Mutating a minibinder against an RsmD family RNA methyltransferase

The surface this binder covers takes in the end of a helix, an acidic loop that follows it, and neighbouring strands that carry both hydrophobic and polar side chains. It belongs to an RsmD family RNA methyltransferase from a Candidatus Saccharibacteria bacterium, and the sequence used may be one domain of that protein.

Target sequence: MRVISGRLSGRQFSSPGSNHTHPMSEKIRGALFSILGDIEGLSVLDPFSGSGAISIEAASRGAINIVAIDKDKQAYKTIVKSLQSLGLLDLIDVIFGNAITWSNAHKDTQFDIVVLDPPYDKVLYTTLIKLTRHVASSGILVVSLPGDEDGFSLVGFDKITRKSYGDAQLAFYRKIS

Starting binder, a helical design of 77 residues: MLSPEARELIREAVRQGPRYLPTPEGRARFRRELERIARRFPGEEGWRLWSPFRQFLDDPERFARRNLGPRYAALYR

Predicted starting complex, target first:
Amino acid sequence: MRVISGRLSGRQFSSPGSNHTHPMSEKIRGALFSILGDIEGLSVLDPFSGSGAISIEAASRGAINIVAIDKDKQAYKTIVKSLQSLGLLDLIDVIFGNAITWSNAHKDTQFDIVVLDPPYDKVLYTTLIKLTRHVASSGILVVSLPGDEDGFSLVGFDKITRKSYGDAQLAFYRKIS
Amino acid sequence: MLSPEARELIREAVRQGPRYLPTPEGRARFRRELERIARRFPGEEGWRLWSPFRQFLDDPERFARRNLGPRYAALYR
Repeated sequence: MRVISGRLSGRQFSSPGSNHTHPMSEKIRGALFSILGDIEGLSVLDPFSGSGAISIEAASRGAINIVAIDKDKQAYKTIVKSLQSLGLLDLIDVIFGNAITWSNAHKDTQFDIVVLDPPYDKVLYTTLIKLTRHVASSGILVVSLPGDEDGFSLVGFDKITRKSYGDAQLAFYRKIS
Repeated sequence: MLSPEARELIREAVRQGPRYLPTPEGRARFRRELERIARRFPGEEGWRLWSPFRQFLDDPERFARRNLGPRYAALYR
């Protein structure tokens, strides 16, 4: 996998094993950050991090206070190795564990950007909705969905846009504050 | 990407900041005003206006230097 832009542009990092659905492709990840624009100094929550690609790209583009979570031990180990290689261990807080458990322990913690890229077969929409509480006032929520999924409304959020990429889509929401 | 109107709103926010940011009350009121301004813009443009406002509120001098130049940054020394 490759860092697309920012201070680490062109650097490579490992993908986890085949136990996950798909890491977000370079194309889709590029489109995500193109829509986000300049994120210098903004905070990011990546609670289904997988390879760490979202967190790593955000850090390369100047984001701070980044939290990456994954409950898969192989994914966690892969993220740690990538952060060591890229010199990012002090910038990205990597947590091995369940995203909801973390969320319940950090109820008042909010982020400018929250990216929900769950393994669709293993995460309930009620879980995703609970995690939206971590979106700061006027912050942005990005949800990765299957390509055949209809868009949905979220209480307290305005839909910004939805982009389709074949078997996947990204839905962008802005918190109403 | 940003309309001329949106870019001027960013410059105006940077010029007005010294009046409000020195006190916690002024800072909170200014944040609410910038949120309200950005909400006037639908969809992606609203976020693209809010994101700079949020960056500016976090570090006004750095934001001004990066995006508007040293004359604007000097307002925040």

Every structure here is predicted and every outcome comes from comparing computed interfaces, so nothing is measured. Each step makes a mutation in the current lead, the best design so far, which at first is the starting binder.

Step 1. Problem: Arg62, in the binder's fourth helix, forms a salt bridge with target Glu40 in the acidic loop. Is the Arg62Leu variant predicted to be the better binder here? Solution: No, it is predicted to be far worse, and the starting design stays. The variant has no reliable placement on the target. Leucine is shorter and uncharged, so the loss of the charge pair is the likely cause.

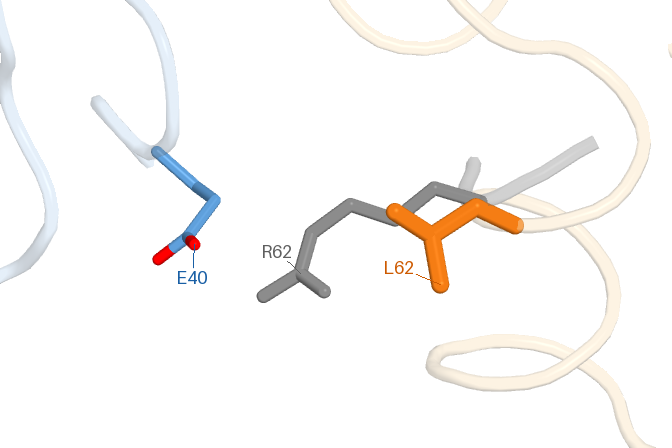
Arg62Leu beside target Glu40, with the old side chain in gray, the new one in orange and the target residue in blue. Only one of the repeated predictions is pictured each time, with dashes for its possible hydrogen bonds; some don't hold up in repeat predictions, and the text doesn't count them.

Step 2. Problem: Trp47, in the binder's third helix, lies against target Leu36, Leu42, Ile113, Gly139 and Ile140, and hydrogen-bonds to the backbone of Leu36. Would Trp47Phe likely compromise the binder's hold on the target? Solution: Yes, the predicted loss is large, and the mutation is dropped. How this variant would dock is uncertain. Phenylalanine is aromatic too, but it is smaller and lacks the indole NH, so it probably cannot replace either the full packing or the hydrogen bond.

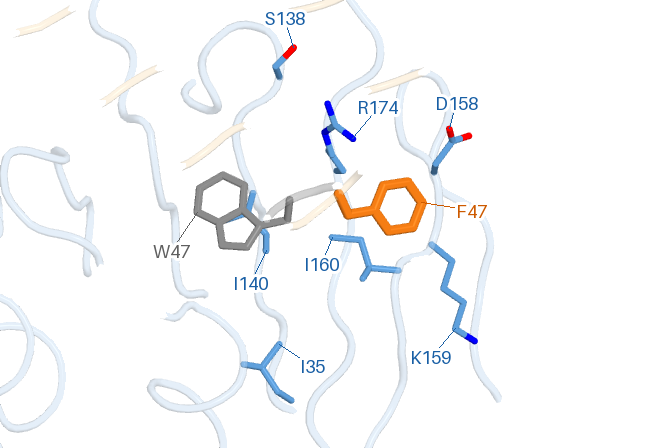
Trp47Phe, laid onto the earlier design's pose, among target residues including Ile35, Ile140, Ile160 and Arg174.

Step 3. Problem: Glu35, in the binder's second helix, hydrogen-bonds to target Ser137 and rests against Ser138. Compare the Glu35Ser variant with the current lead: which is predicted to bind more tightly? Solution: The current lead, by a wide margin, so glutamate stays. No dependable bound arrangement emerges for the variant. Serine may be too short, and without a charge too weak a partner, to secure this pair of target serines.

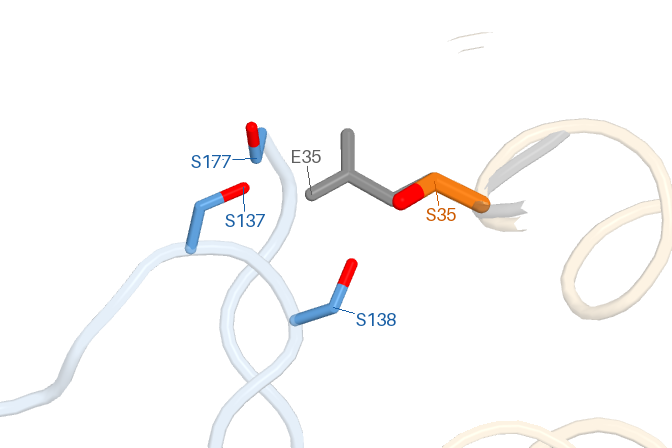
Glu35Ser, laid onto the earlier design's pose, with target Ser137, Ser138 and Ser177.

Step 4. Problem: Asp58, in the binder's third helix, only grazes target Gly41. Is the Asp58Asn variant predicted to be the better binder? Solution: Yes, it is predicted better and becomes the current lead. Asn58 forms a hydrogen bond to the backbone of target Gly41. Asparagine is about the size of aspartate, but it can donate a hydrogen bond and brings no negative charge to the acidic loop. Either property could account for the gain.

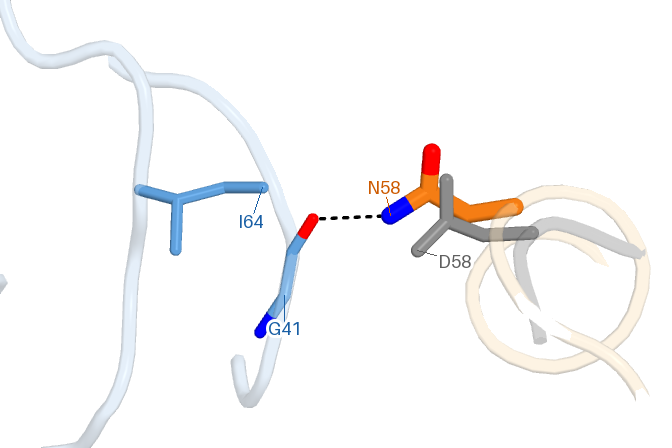
Asp58Asn with target Gly41 and Ile64.

Step 5. Problem: Binder Trp47 still covers the hydrophobic patch around target Leu36 and bonds to that residue's backbone. Would Trp47Ile likely loosen the binder's hold? Solution: Yes, the hold is predicted to weaken, and tryptophan stays. Ile47 touches target Ile35, Leu36, Ile140, Ile160 and Phe172, but gives up Leu42, Ile113, Gly139 and the backbone bond. Elsewhere, binder Ser51 and Asn58 lose their bonds to the acidic loop, binder Glu35 switches its bond from target Ser137 to Ser138, and binder Glu44 gains a salt bridge with target Lys163. The smaller side chain seems to let the binder shift, at a cost the new contacts do not repay.

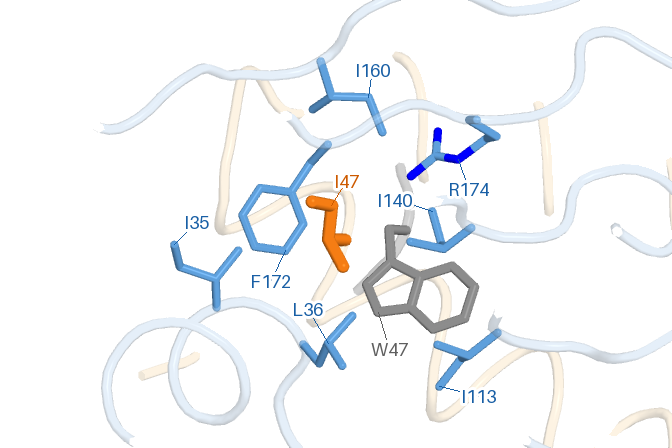
Trp47Ile among target Ile35, Leu36, Ile113, Ile140, Ile160, Phe172 and Arg174.

Step 6. Problem: Pro52 sits within the binder's third helix and has no lasting contact with the target. Between the Pro52Ala variant and the current lead, which is expected to bind more tightly? Solution: The Pro52Ala variant, which is carried forward with Asp58Asn. Ala52 also stays clear of the target, yet binder Glu35 gains a hydrogen bond to target Ser138, and the backbone of binder Phe41 gains one to target Arg174. Proline interrupts helical hydrogen bonding whereas alanine favors a helix, so the benefit plausibly comes from a more regular main binding helix.

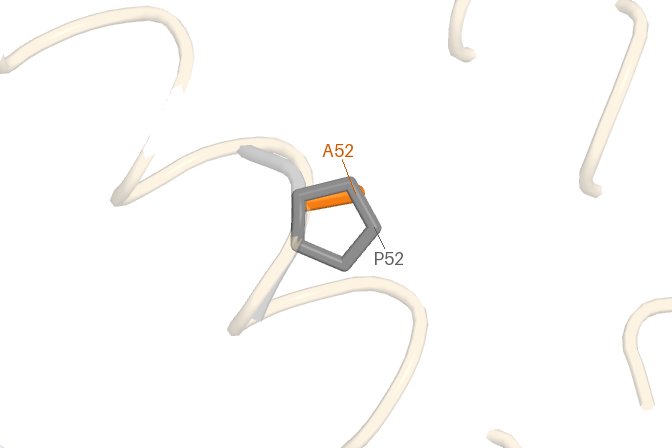
Pro52Ala, with no target residue close enough to be drawn.

Step 7. Problem: Gly43, in the binder loop before the third helix, lightly brushes target Ile160 and Arg174. Is the Gly43Leu variant predicted to bind better? Solution: No, it is predicted worse and is set aside. Leu43 settles against target Asp158 and Ile160, but the bond from the backbone of binder Phe41 to target Arg174 disappears. Glycine may allow a loop shape or a close approach that leucine hinders.

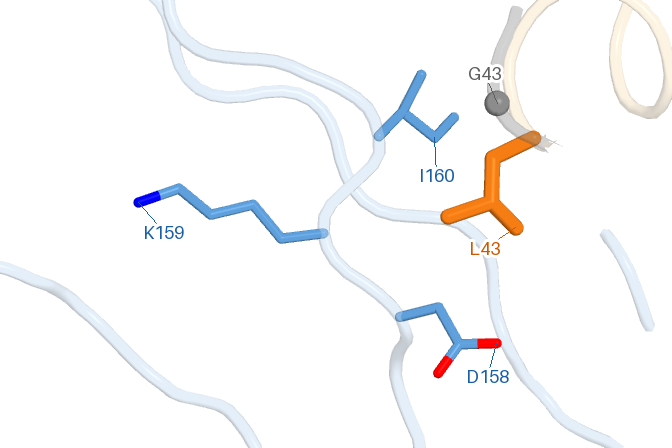
Gly43Leu with target Asp158, Lys159 and Ile160.

Step 8. Problem: Trp50, in the binder's third helix, leans on target Ser138. Would Trp50Thr likely compromise the hold on the target? Solution: Yes, a weaker hold is predicted, and the current lead stands. Thr50 still touches Ser138, and binder Arg54 gains a bond to the backbone of target Ser137, but binder Glu35 loses its contacts with both serines. The large ring may help to position Glu35, and threonine is also a poor helix former.

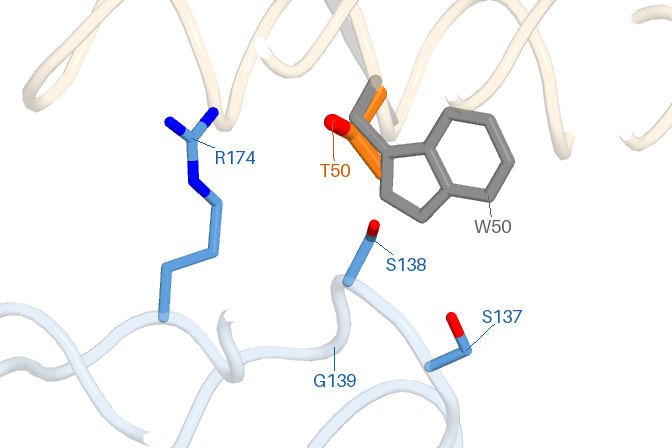
Trp50Thr with target Ser137, Ser138, Gly139 and Arg174.

Step 9. Problem: In the current lead, binder Glu35 hydrogen-bonds to both target Ser137 and Ser138 and rests against the latter. Compare Glu35Ser in this background with the current lead: which is predicted to bind more tightly? Solution: The current lead does, and it is kept. Ser35 retains only the bond to Ser138, which suggests that engaging both serines takes the longer, branched carboxylate. The penalty is milder than in step 3, perhaps because the mutations adopted since then steady the rest of the interface.

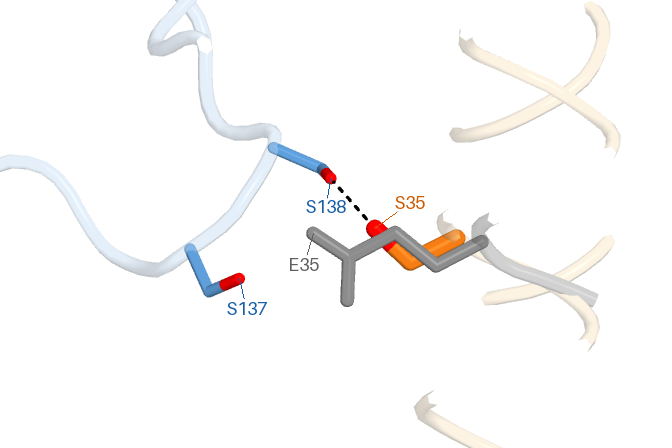
Glu35Ser with target Ser137 and Ser138.

Step 10. Problem: Gln16, in the binder's first helix, makes no consistent contact with the target. Is the Gln16Leu variant predicted to be the better binder? Solution: Yes, it is predicted better, and the mutation joins Asp58Asn and Pro52Ala in the current lead. Leu16 has no regular partner on the target either, so the contacts do not explain the gain. Leucine might stabilize the binder's own fold, but that is conjecture.

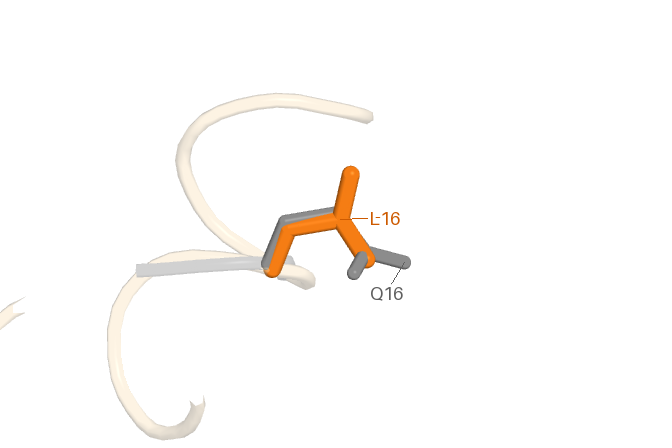
Gln16Leu, with no target residue near enough to be shown.

Step 11. Problem: Asn67, in the binder's fourth helix, has only glancing contact with target Asp38. Would Asn67His likely weaken the binder's hold? Solution: Unlikely; the predicted hold stays about the same, and the current lead keeps asparagine. His67 meets Asp38 just as faintly, so this position probably contributes little with either side chain.

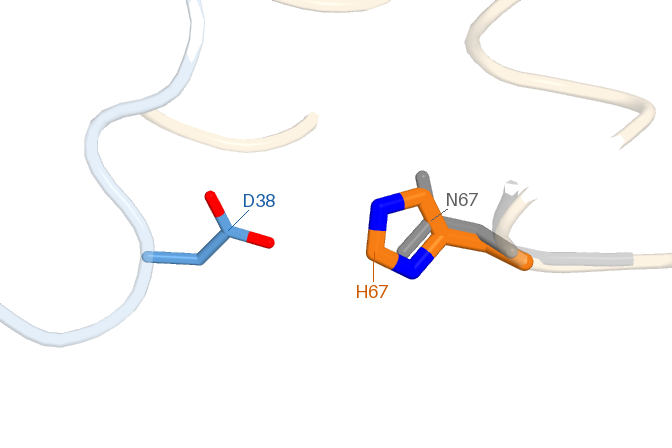
Asn67His with target Asp38.

Step 12. Problem: Gln55, in the binder's third helix, hydrogen-bonds to the backbone of target Asp38 and fits against Asp38, Glu40 and Leu42. Which is expected to bind more tightly, the Gln55Tyr variant or the current lead? Solution: The current lead, by far, so the mutation is discarded. The variant cannot be placed on the target with any certainty. A bulky, rigid ring probably cannot follow the slender glutamine into this loop and reproduce its backbone bond.

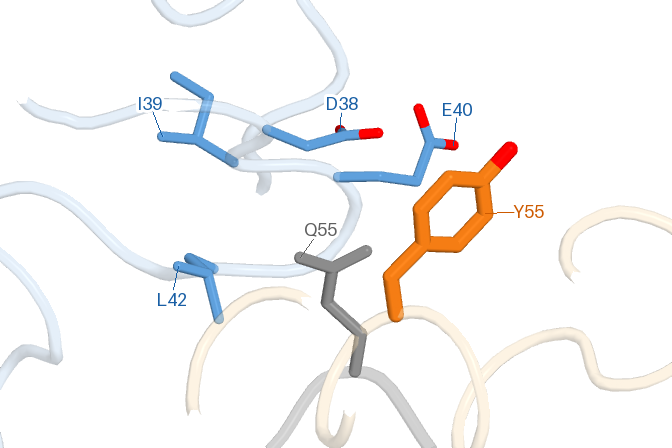
Gln55Tyr with target Asp38, Ile39, Glu40 and Leu42.

Step 13. Problem: With Ala52 and Leu16 now in the binder, its Trp47 keeps the same hydrophobic contacts and the bond to the backbone of target Leu36. Is Trp47Ile predicted to give the better binder in this background? Solution: No, it is again predicted worse and is not kept. Ile47 touches target Leu36, Ile140, Ile160 and Phe172 without the backbone bond. Binder Arg39, Glu44 and Trp50 pick up contacts with target Lys175, Lys163 and Leu42, respectively, while binder Glu35 and Phe41 lose their bonds to target Ser137 and Arg174. Together with the phenylalanine result, this suggests that the site needs the indole's shape and hydrogen bond as well as its hydrophobicity.

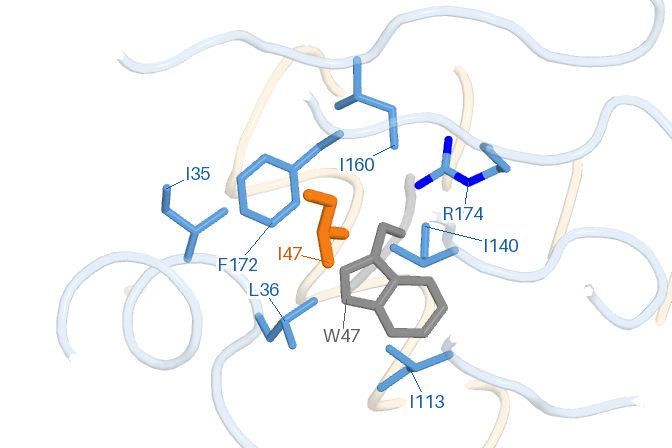
Trp47Ile with target residues including Leu36, Ile140, Ile160 and Phe172.

Step 14. Problem: Arg66, in the binder's fourth helix, forms a salt bridge with target Asp38 and lies along Glu40. Would Arg66Glu likely compromise the hold? Solution: Yes, the predicted damage is severe, and arginine stays. Glu66 makes no stable contact with the target. Reversing the charge removes the salt bridge and probably adds repulsion from both acidic target residues.

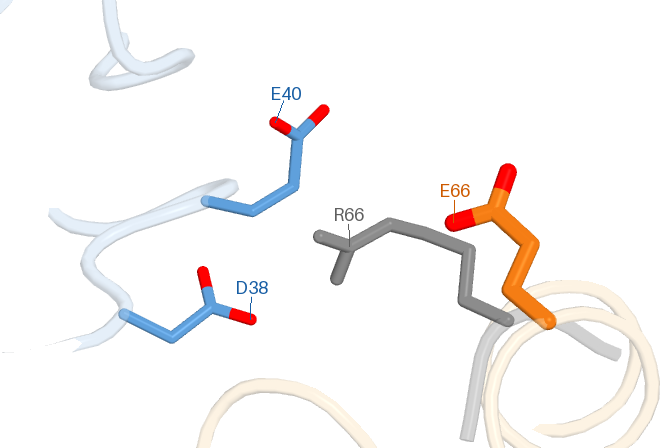
Arg66Glu with target Asp38 and Glu40.

Step 15. Problem: Glu44, at the start of the binder's third helix, rests against target Ile35 and Ile160. Compare the Glu44Asp variant with the current lead: which is predicted to bind more tightly? Solution: The current lead, by a large margin, and it stays. Asp44 hardly reaches either isoleucine. Since the charge is unchanged, the loss probably traces to the missing methylene group, which gives glutamate reach and nonpolar surface.

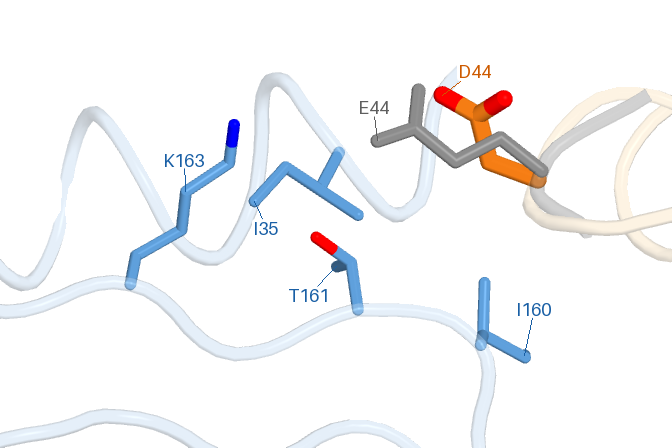
Glu44Asp with target Ile35, Ile160, Thr161 and Lys163.

The best design overall is Gln16Leu/Pro52Ala/Asp58Asn. It is predicted to bind far better than the starting binder, and its interface is modelled with confidence.

Final sequence: MLSPEARELIREAVRLGPRYLPTPEGRARFRRELERIARRFPGEEGWRLWSAFRQFLNDPERFARRNLGPRYAALYR

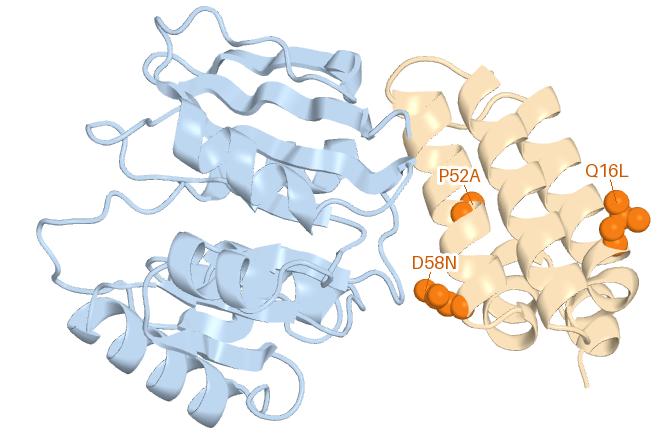
The whole final complex, with the target in pale blue, the binder in pale orange and the side chains of Gln16Leu/Pro52Ala/Asp58Asn as orange spheres.

On the target's hydrophobic patch, the predictions favor tryptophan at binder position 47, which combines broad packing with a backbone hydrogen bond, and glutamate at 44, long enough to reach target Ile35 and Ile160. Along the acidic loop they favor arginines at binder positions 62 and 66 for salt bridges, and neutral amides at 55 and 58 for bonds to the target backbone. At target Ser137 and Ser138 they favor binder Glu35, with Trp50 alongside. Binder Arg39, Arg48, Ser51 and Arg54 also make polar contacts in the final model, though no step tests them.

Away from direct contact, the predictions prefer alanine to proline at binder position 52 and leucine to glutamine at 16. They argue against shrinking the side chains at 35, 44, 47 or 50, adding bulk at 43 or 55, and removing or reversing the positive charges that face the acidic loop. Even swaps that look conservative, such as tryptophan to phenylalanine or glutamate to aspartate, carry large predicted costs on this surface.